# Nanobody substitutions against an archease domain protein

The target is an archease domain-containing protein from Methanoregulaceae.

Target sequence: MGFTELSHTADVKIQVSAPTLNALFSDAFEALMQVMYGKDRRGGTRREFTLHADNNESLLVDFLSEVLFISEVDGLVFSRADITICREELHAVLDGEPFDPSRHAGGTEVKGISYSGLSISHDTNGYMLDILLDV

Starting nanobody: QVQLQESGGGLVQPGGSLRLSCAASGSSSNIDRMGWYRQAPGKQREQVATITSGGGLIYADSVKGRFTISRDNAKNTVYLQMNSLKPEDTAVYYCNARYFVDRGKREVSWGQGTQVTVSS

Structure prediction before any mutation:
Amino acid sequence: MGFTELSHTADVKIQVSAPTLNALFSDAFEALMQVMYGKDRRGGTRREFTLHADNNESLLVDFLSEVLFISEVDGLVFSRADITICREELHAVLDGEPFDPSRHAGGTEVKGISYSGLSISHDTNGYMLDILLDV
Amino acid sequence: QVQLQESGGGLVQPGGSLRLSCAASGSSSNIDRMGWYRQAPGKQREQVATITSGGGLIYADSVKGRFTISRDNAKNTVYLQMNSLKPEDTAVYYCNARYFVDRGKREVSWGQGTQVTVSS
């Protein structure tokens, strides 16, 4: 009988509260970067893009997925995102640095951003987000 | 494996237009995004435009308003309409796709590139 049960990582659920939609997205970005790369992330290299999607939930998923893609393809780790959202358009300026194994290798690989259980709600106290990172 | 084939590059005068195409084949049902990067000689490659499986559109600020990405789902093909071309747009344009493989792991495929040259 030749098999071994491998350990597996449970997906990571992130909950965010913020007073504005911009801050909600920025905090979700921070959570993603901390899960993947930890807290010692620095600037020096800029990336900038504009994103359009049909609603805030799609906008968030596409934003975080683009951050993941740029990070993977360009070998960058981001420390800051300046985000402006108007209607269903997002402008992002990302600041980061090349991946450094001595500082960034201890985190968890994120395979994707899940729509499962995704919600953004808004009341008089601000915005709330539940989002699942697929690891 | 997803394979990508670009076409549509060429030589054009400033202010002109080109349309690039990128056809995906292979196990293309698991693609979650397709798009374009470009690289000029001696420069780092840079993002140009992306379309996601949910229809989201992403543009680099340097091309927003001049370039339009679109998709024909029946043909698994994305297009980049490039208007108001400038010498600064001269580069090799690479199609890319991100897709799922076994056990939820994602891979990125790149095309071989198509040359766009904008000059008088």

The site on the target combines a helical face, where acidic Asp62, Glu66 and Glu72 flank hydrophobic Phe69 and Val73, with strand residues that include Glu48 to His52 and Lys111. The nanobody's CDR2 lies along the strand bearing Thr50, while CDR1, CDR3 and framework side chains meet the helical face.

Numbering is sequential along each chain and follows no antibody scheme. All structures and binding outcomes here are computational estimates, and none has been measured. Each design modifies the incumbent, the best design so far.

## I58T/Y59R/R103D

Computed binding goes down sharply with I58T/Y59R/R103D, and no reliable pose emerges. In the incumbent, binder Ile58 rests against target Phe49, Leu51 and Glu66, binder Tyr59 pairs its backbone with target Thr50, and binder Arg103 has no steady partner. Smaller, polar threonine may suit the hydrophobic patch poorly, but its effect is not isolated.

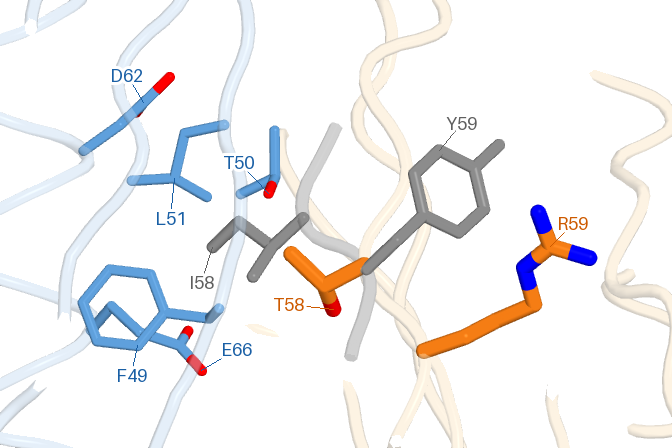
I58T/Y59R near target Phe49, Thr50, Leu51 and Glu66, with old side chains gray, new ones orange and target residues blue. Dashes in these pictures mark polar contacts in a single prediction; the text follows the consensus of the predictions, so the two can differ.

## Y59L/R103F

Y59L/R103F is predicted to be harmful. Binder Leu59 keeps the backbone hydrogen bond to target Thr50, and binder Phe103 finds no lasting contact. Elsewhere, binder Gln47 and Thr52 lose their hold on target Glu66 and Asp62, respectively, suggesting an indirect cost.

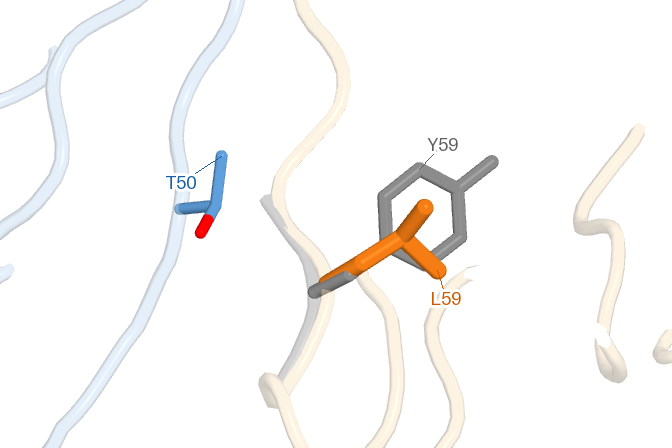
Y59L beside target Thr50.

## R33L/G56W

The calculation strongly disfavors R33L/G56W and cannot place it confidently. Binder Arg33 normally lies against target Phe69 and forms a salt bridge with Glu66, which leucine cannot do. Binder Gly56 grazes target His52 and Asp62, where tryptophan may be too bulky. Either substitution could be responsible.

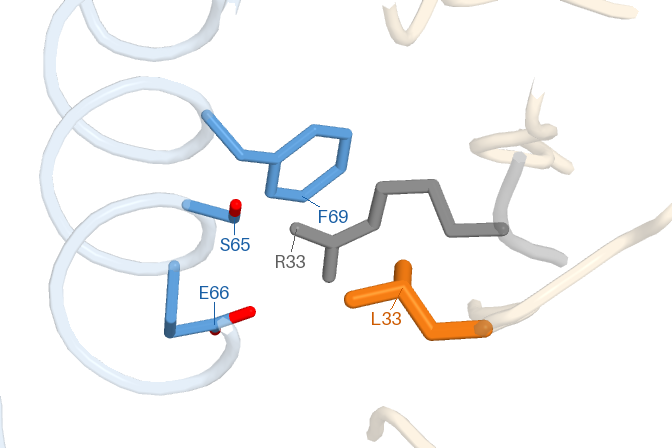
R33L near target Ser65, Glu66 and Phe69.

## L57Q/R103S

L57Q/R103S leaves predicted affinity about unchanged, so the incumbent stays. Binder Gln57 retains leucine's hydrogen bond to target His52, which runs between backbones and plausibly accommodates different side chains. Binder position 103 has no steady contact before or after.

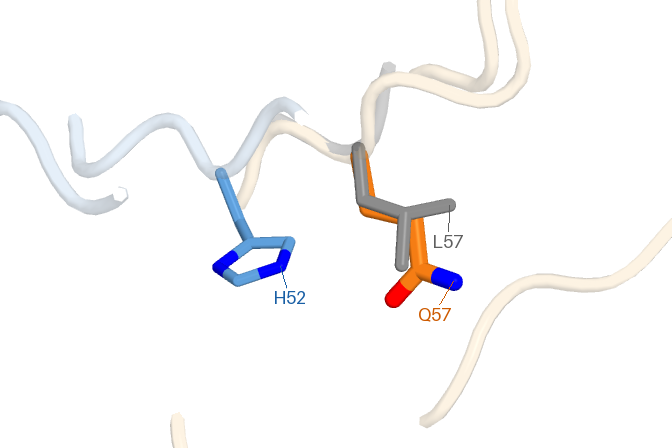
L57Q beside target His52.

## R33Y/G104Y/R106L

Predicted affinity decreases greatly with R33Y/G104Y/R106L, and the pose becomes uncertain. The binder gives up Arg33, the charged partner of target Glu66, and Arg106, which lies along target Lys111 and hydrogen-bonds to its backbone. Tyrosine may also crowd binder position 104, where glycine just reaches that lysine.

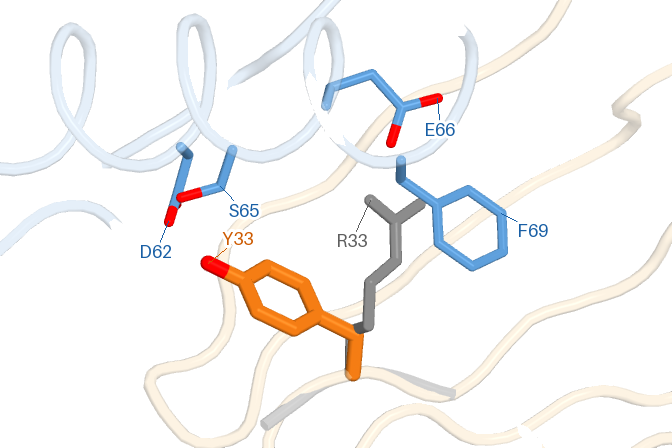
R33Y laid onto the incumbent's pose, near target Asp62, Ser65, Glu66 and Phe69.

## T52S/N96G/G104N

T52S/N96G/G104N is strongly disfavored by the calculation, with no dependable pose. In the incumbent, binder Thr52 touches and hydrogen-bonds to target Asp62, and binder Asn96 meets target Phe69. Trimming these side chains may cost packing, while replacing binder Gly104 may restrict the CDR3 loop.

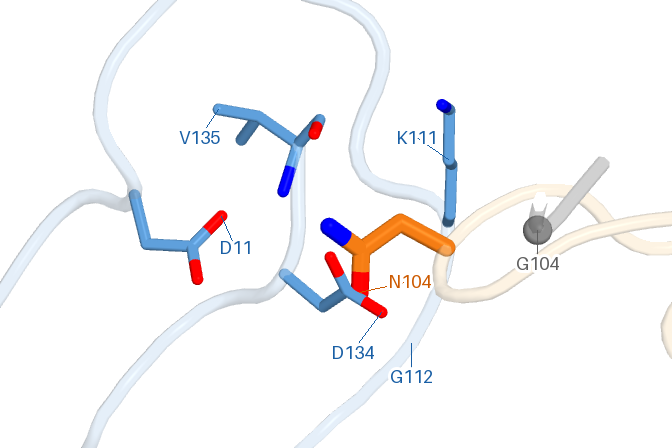
G104N laid onto the incumbent's pose, near target Lys111, Gly112 and Asp134.

## T52G/R106H

With T52G/R106H, computed binding goes far down and the binder has no settled placement. Glycine lacks the hydroxyl that binder Thr52 can offer target Asp62, and histidine may not reach target Lys111 as binder Arg106 does. The two effects cannot be separated.

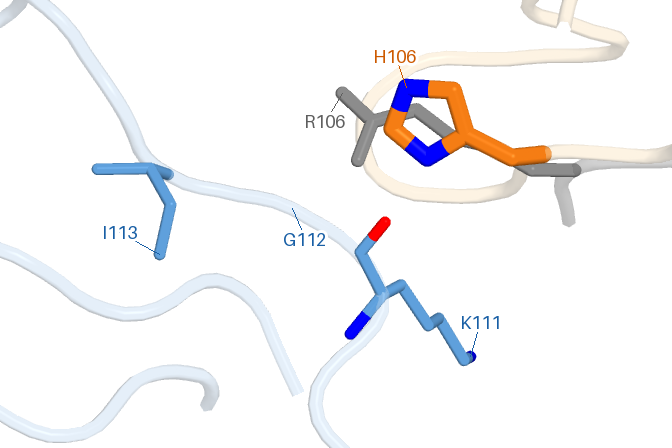
R106H near target Lys111, Gly112 and Ile113.

## D102G/K105D/V108I

Predicted affinity increases with D102G/K105D/V108I, which becomes the incumbent. Binder Lys105 has no steady partner, whereas its replacement, Asp105, forms a salt bridge with target Lys111. Binder Ile108, a carbon larger than valine, keeps the contact with target Phe69 and also reaches Glu72. Binder position 102 stays out of steady contact. Complementary charge and fuller packing are both plausible contributors, though neither is tested alone.

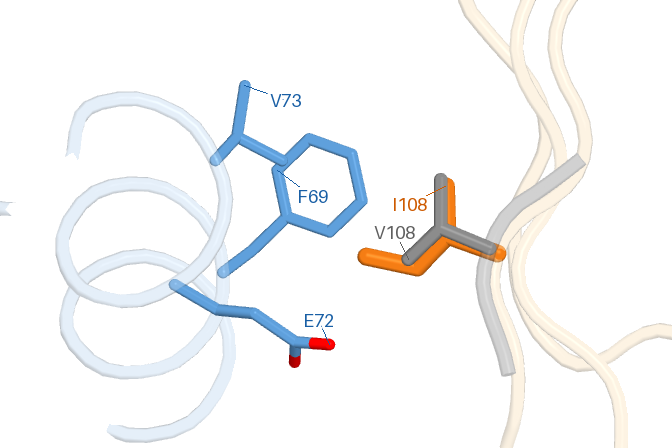
V108I near target Phe69, Glu72 and Val73.

## R33Q/L57Y/I58V

R33Q/L57Y/I58V is predicted to be very harmful and yields no trustworthy pose. Glutamine cannot reproduce binder Arg33's salt bridge to target Glu66, and valine offers less surface to target Phe49 and Leu51. Whether binder Tyr57 preserves the backbone pairing with target His52 is unknown.

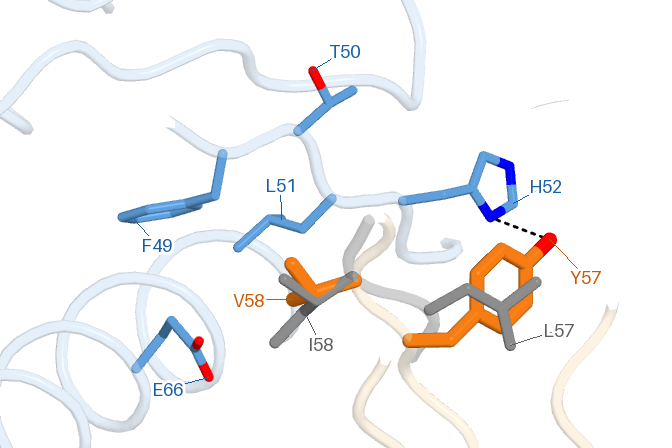
L57Y/I58V near target Phe49, Leu51, His52 and Glu66.

## Y59A/N96L

Computed binding goes down steeply with Y59A/N96L. Binder Ala59 still pairs with the backbone of target Thr50, and binder Leu96 meets target Phe69 as asparagine does. Binder Arg33 and Arg98 even gain packing against target Ser65 and Phe69, respectively. The contacts do not explain this result.

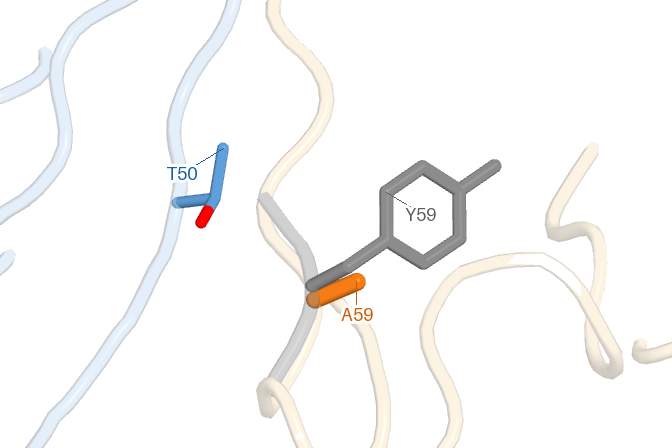
Y59A beside target Thr50.

## R33Y/Y59I/I108Y

The calculation heavily disfavors R33Y/Y59I/I108Y and leaves its pose unresolved. Binder Arg33 and Ile108 both adjoin target Phe69, so tyrosines could crowd that ring, besides removing the charge facing target Glu66. The fate of the backbone bond between binder position 59 and target Thr50 is unclear.

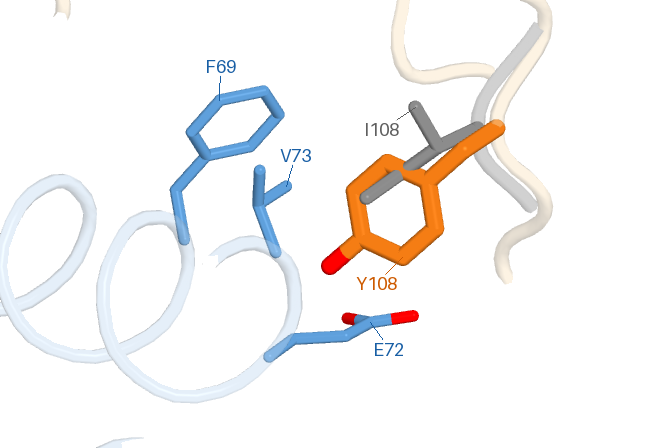
I108Y laid onto the incumbent's pose, near target Phe69, Glu72 and Val73.

## R33T/G104D/D105E

R33T/G104D/D105E brings a large decrease in predicted affinity. Binder Thr33 loses arginine's contacts with target Glu66 and Phe69. Binder Glu105 drops the salt bridge to target Lys111, which binder Asp104 only brushes, and the hydrogen bond from binder Thr52 to target Asp62 disappears. These losses apparently outweigh new packing of binder Arg98 against target Phe69 and a salt bridge from binder Arg106 to target Glu72.

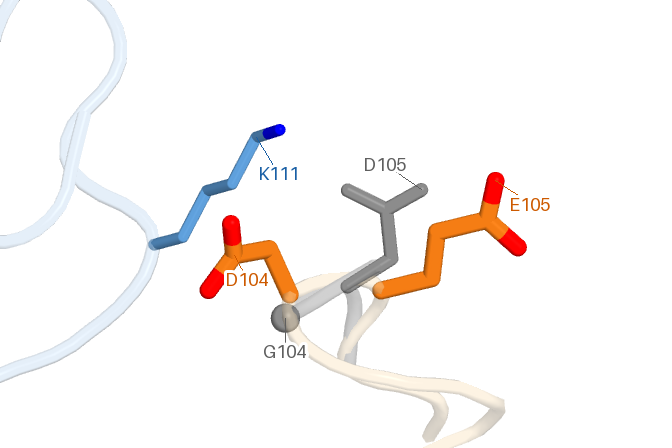
G104D/D105E beside target Lys111.

## L57F/I58V/D105E

L57F/I58V/D105E is predicted to be very harmful. The substituted positions keep their contacts: binder Phe57 even adds packing against target His52, binder Val58 meets the same residues as isoleucine, and binder Glu105 bridges to target Lys111. Binder Thr52 does lose its hydrogen bond to target Asp62, and valine may fit more loosely, but the contacts explain so large a drop poorly.

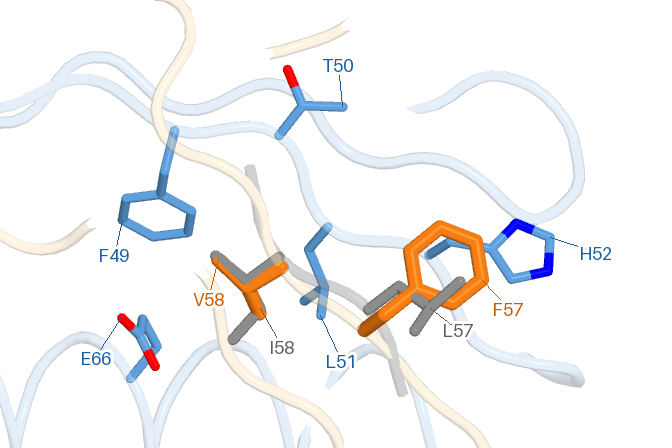
L57F/I58V near target Phe49, Leu51, His52 and Glu66.

## S28T/R98K

Computed binding goes up with S28T/R98K, and both substitutions are carried forward. In the incumbent, binder Arg98 only skims target Ser65 and Phe69. Lysine there settles against target Phe69 and forms a salt bridge with Glu72, recovering contacts that arginine makes in the starting design. Binder Arg33 also gains a hydrogen bond to the backbone of target Ser65. Since binder position 28 has no steady contact either way, a better fit of the slimmer lysine is a reasonable but unproven explanation.

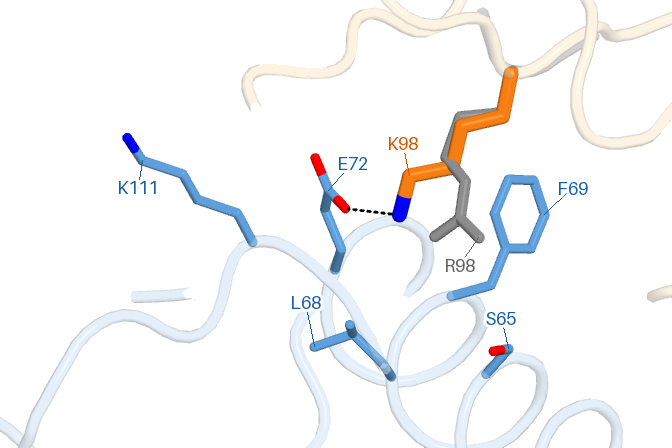
R98K near target Ser65, Phe69 and Glu72.

## L57V/R106K

Predicted affinity decreases with L57V/R106K. Binder Val57 preserves the backbone bond to target His52. In this incumbent, binder Arg106 lies against target Lys111 and forms a salt bridge with Asp134, whereas lysine keeps only a glancing contact with Lys111. Arginine's reach and broad guanidinium group may therefore matter beyond its charge.

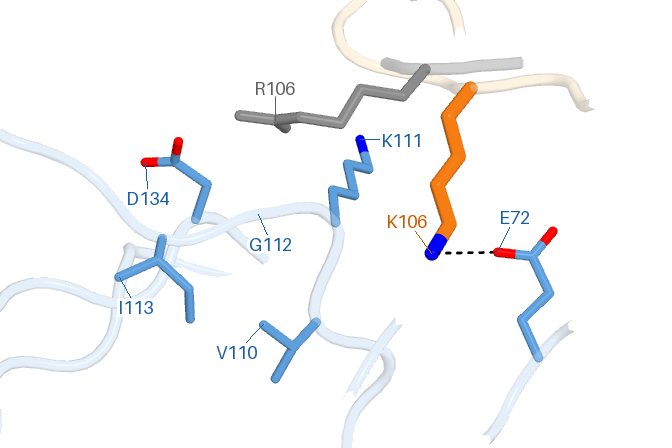
R106K near target Glu72, Lys111 and Asp134.

## R33S/R106S

R33S/R106S is strongly disfavored by the calculation. Binder Ser33 loses arginine's contacts with target Ser65, Glu66 and Phe69, while binder Ser106 loses the bridge to target Asp134 and hardly reaches Lys111. The salt bridge between binder Lys98 and target Glu72 also breaks. Short, neutral serines seem unable to span these gaps.

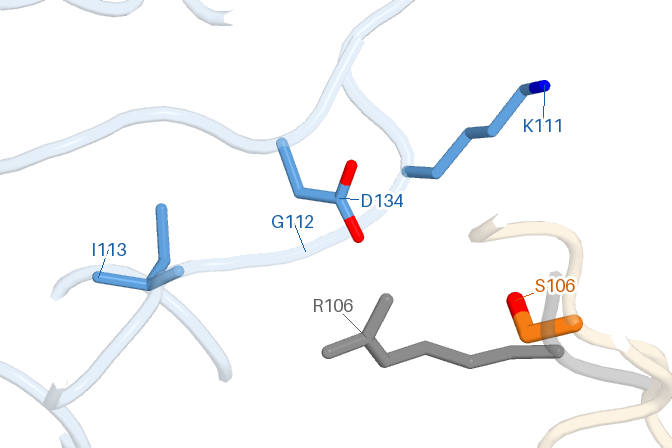
R106S near target Lys111, Gly112 and Asp134.

## L57P/R103S/I108L

Computed binding goes far down with L57P/R103S/I108L, and no convincing pose is found. Proline lacks a backbone amide hydrogen and could disrupt the pairing of binder position 57 with target His52. Leucine may fit target Phe69 and Glu72 less well than binder Ile108 does. Binder Arg103 only grazes target Lys111, and R103S appears earlier in a design predicted to be harmless, making it a less likely cause.

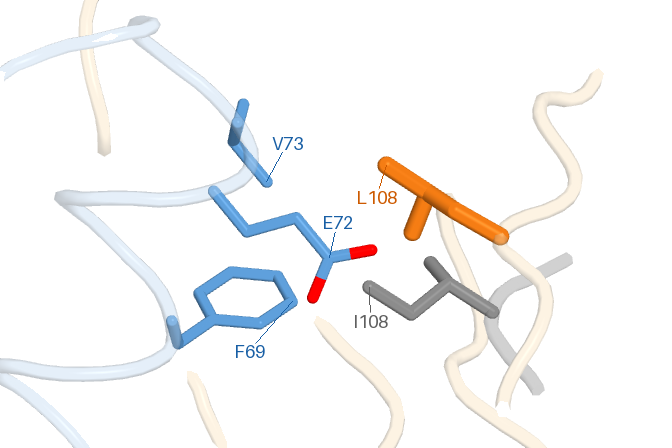
I108L near target Phe69, Glu72 and Val73.

## D32E/R33M/R103G

D32E/R33M/R103G is predicted to be harmless but offers no clear gain, so the incumbent stays. Binder Met33 gives up arginine's salt bridge to target Glu66 yet lies against Ser65 and Phe69. Binder position 32 still lacks a steady partner, and position 103 still just brushes target Lys111. This suggests that a long, flexible side chain can serve at binder position 33 without a charge, although the accompanying substitutions could be compensating.

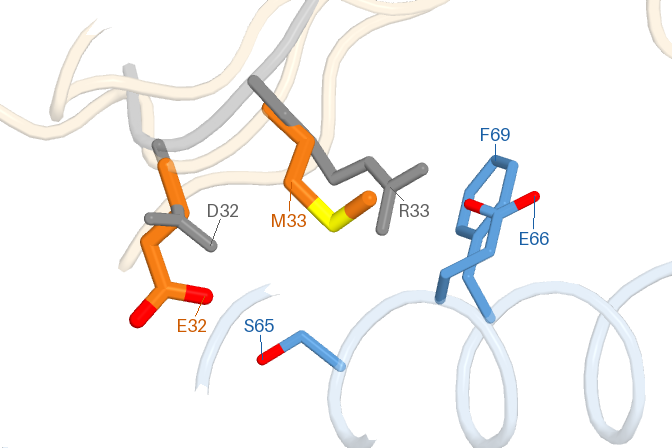
D32E/R33M near target Ser65, Glu66 and Phe69.

## S28T/R98K/D102G/K105D/V108I

The best design overall carries S28T/R98K/D102G/K105D/V108I. Its computed binding is far above that of the starting nanobody, and its interface is predicted with confidence.

Final sequence: QVQLQESGGGLVQPGGSLRLSCAASGSTSNIDRMGWYRQAPGKQREQVATITSGGGLIYADSVKGRFTISRDNAKNTVYLQMNSLKPEDTAVYYCNAKYFVGRGDREISWGQGTQVTVSS

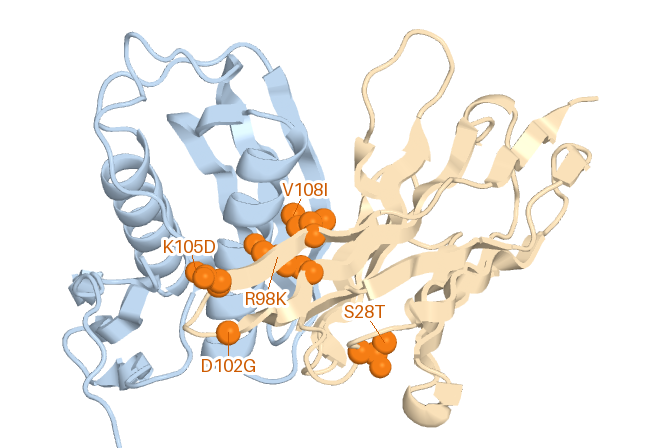
The whole final complex, with the target pale blue, the binder pale orange and side chains that differ from the start as orange spheres.

## What this target wants from a binder

On the helical face, the predictions favor packing around target Phe69 and Val73, supplied by binder Tyr37, Ile108 and Trp110, with long side chains alongside. Binder Lys98 and Arg33 each lie against Phe69 while pairing with a target glutamate. Methionine appears acceptable at position 33, whereas designs with serine, threonine, leucine, glutamine or tyrosine there fare poorly, always in company with other substitutions.

Along the strand, the favored designs pair the backbones of binder positions 57 and 59 with target His52 and Thr50. They keep binder Ile58 against target Phe49 and Leu51, and binder Thr52 hydrogen-bonded to target Asp62. Position 57 tolerates glutamine, but every design replacing Ile58 or Tyr59 is disfavored. Binder Asp61 and Lys64 add polar framework contacts that no substitution tests.

Near target Lys111 and Asp134, the predictions favor complementary charges, with aspartate at binder position 105 and arginine at 106. With the caution that all these substitutions come in combinations, they argue against proline in the paired strand, extra aromatic bulk around target Phe69, and assuming that charge-preserving swaps such as D105E or R106K are harmless.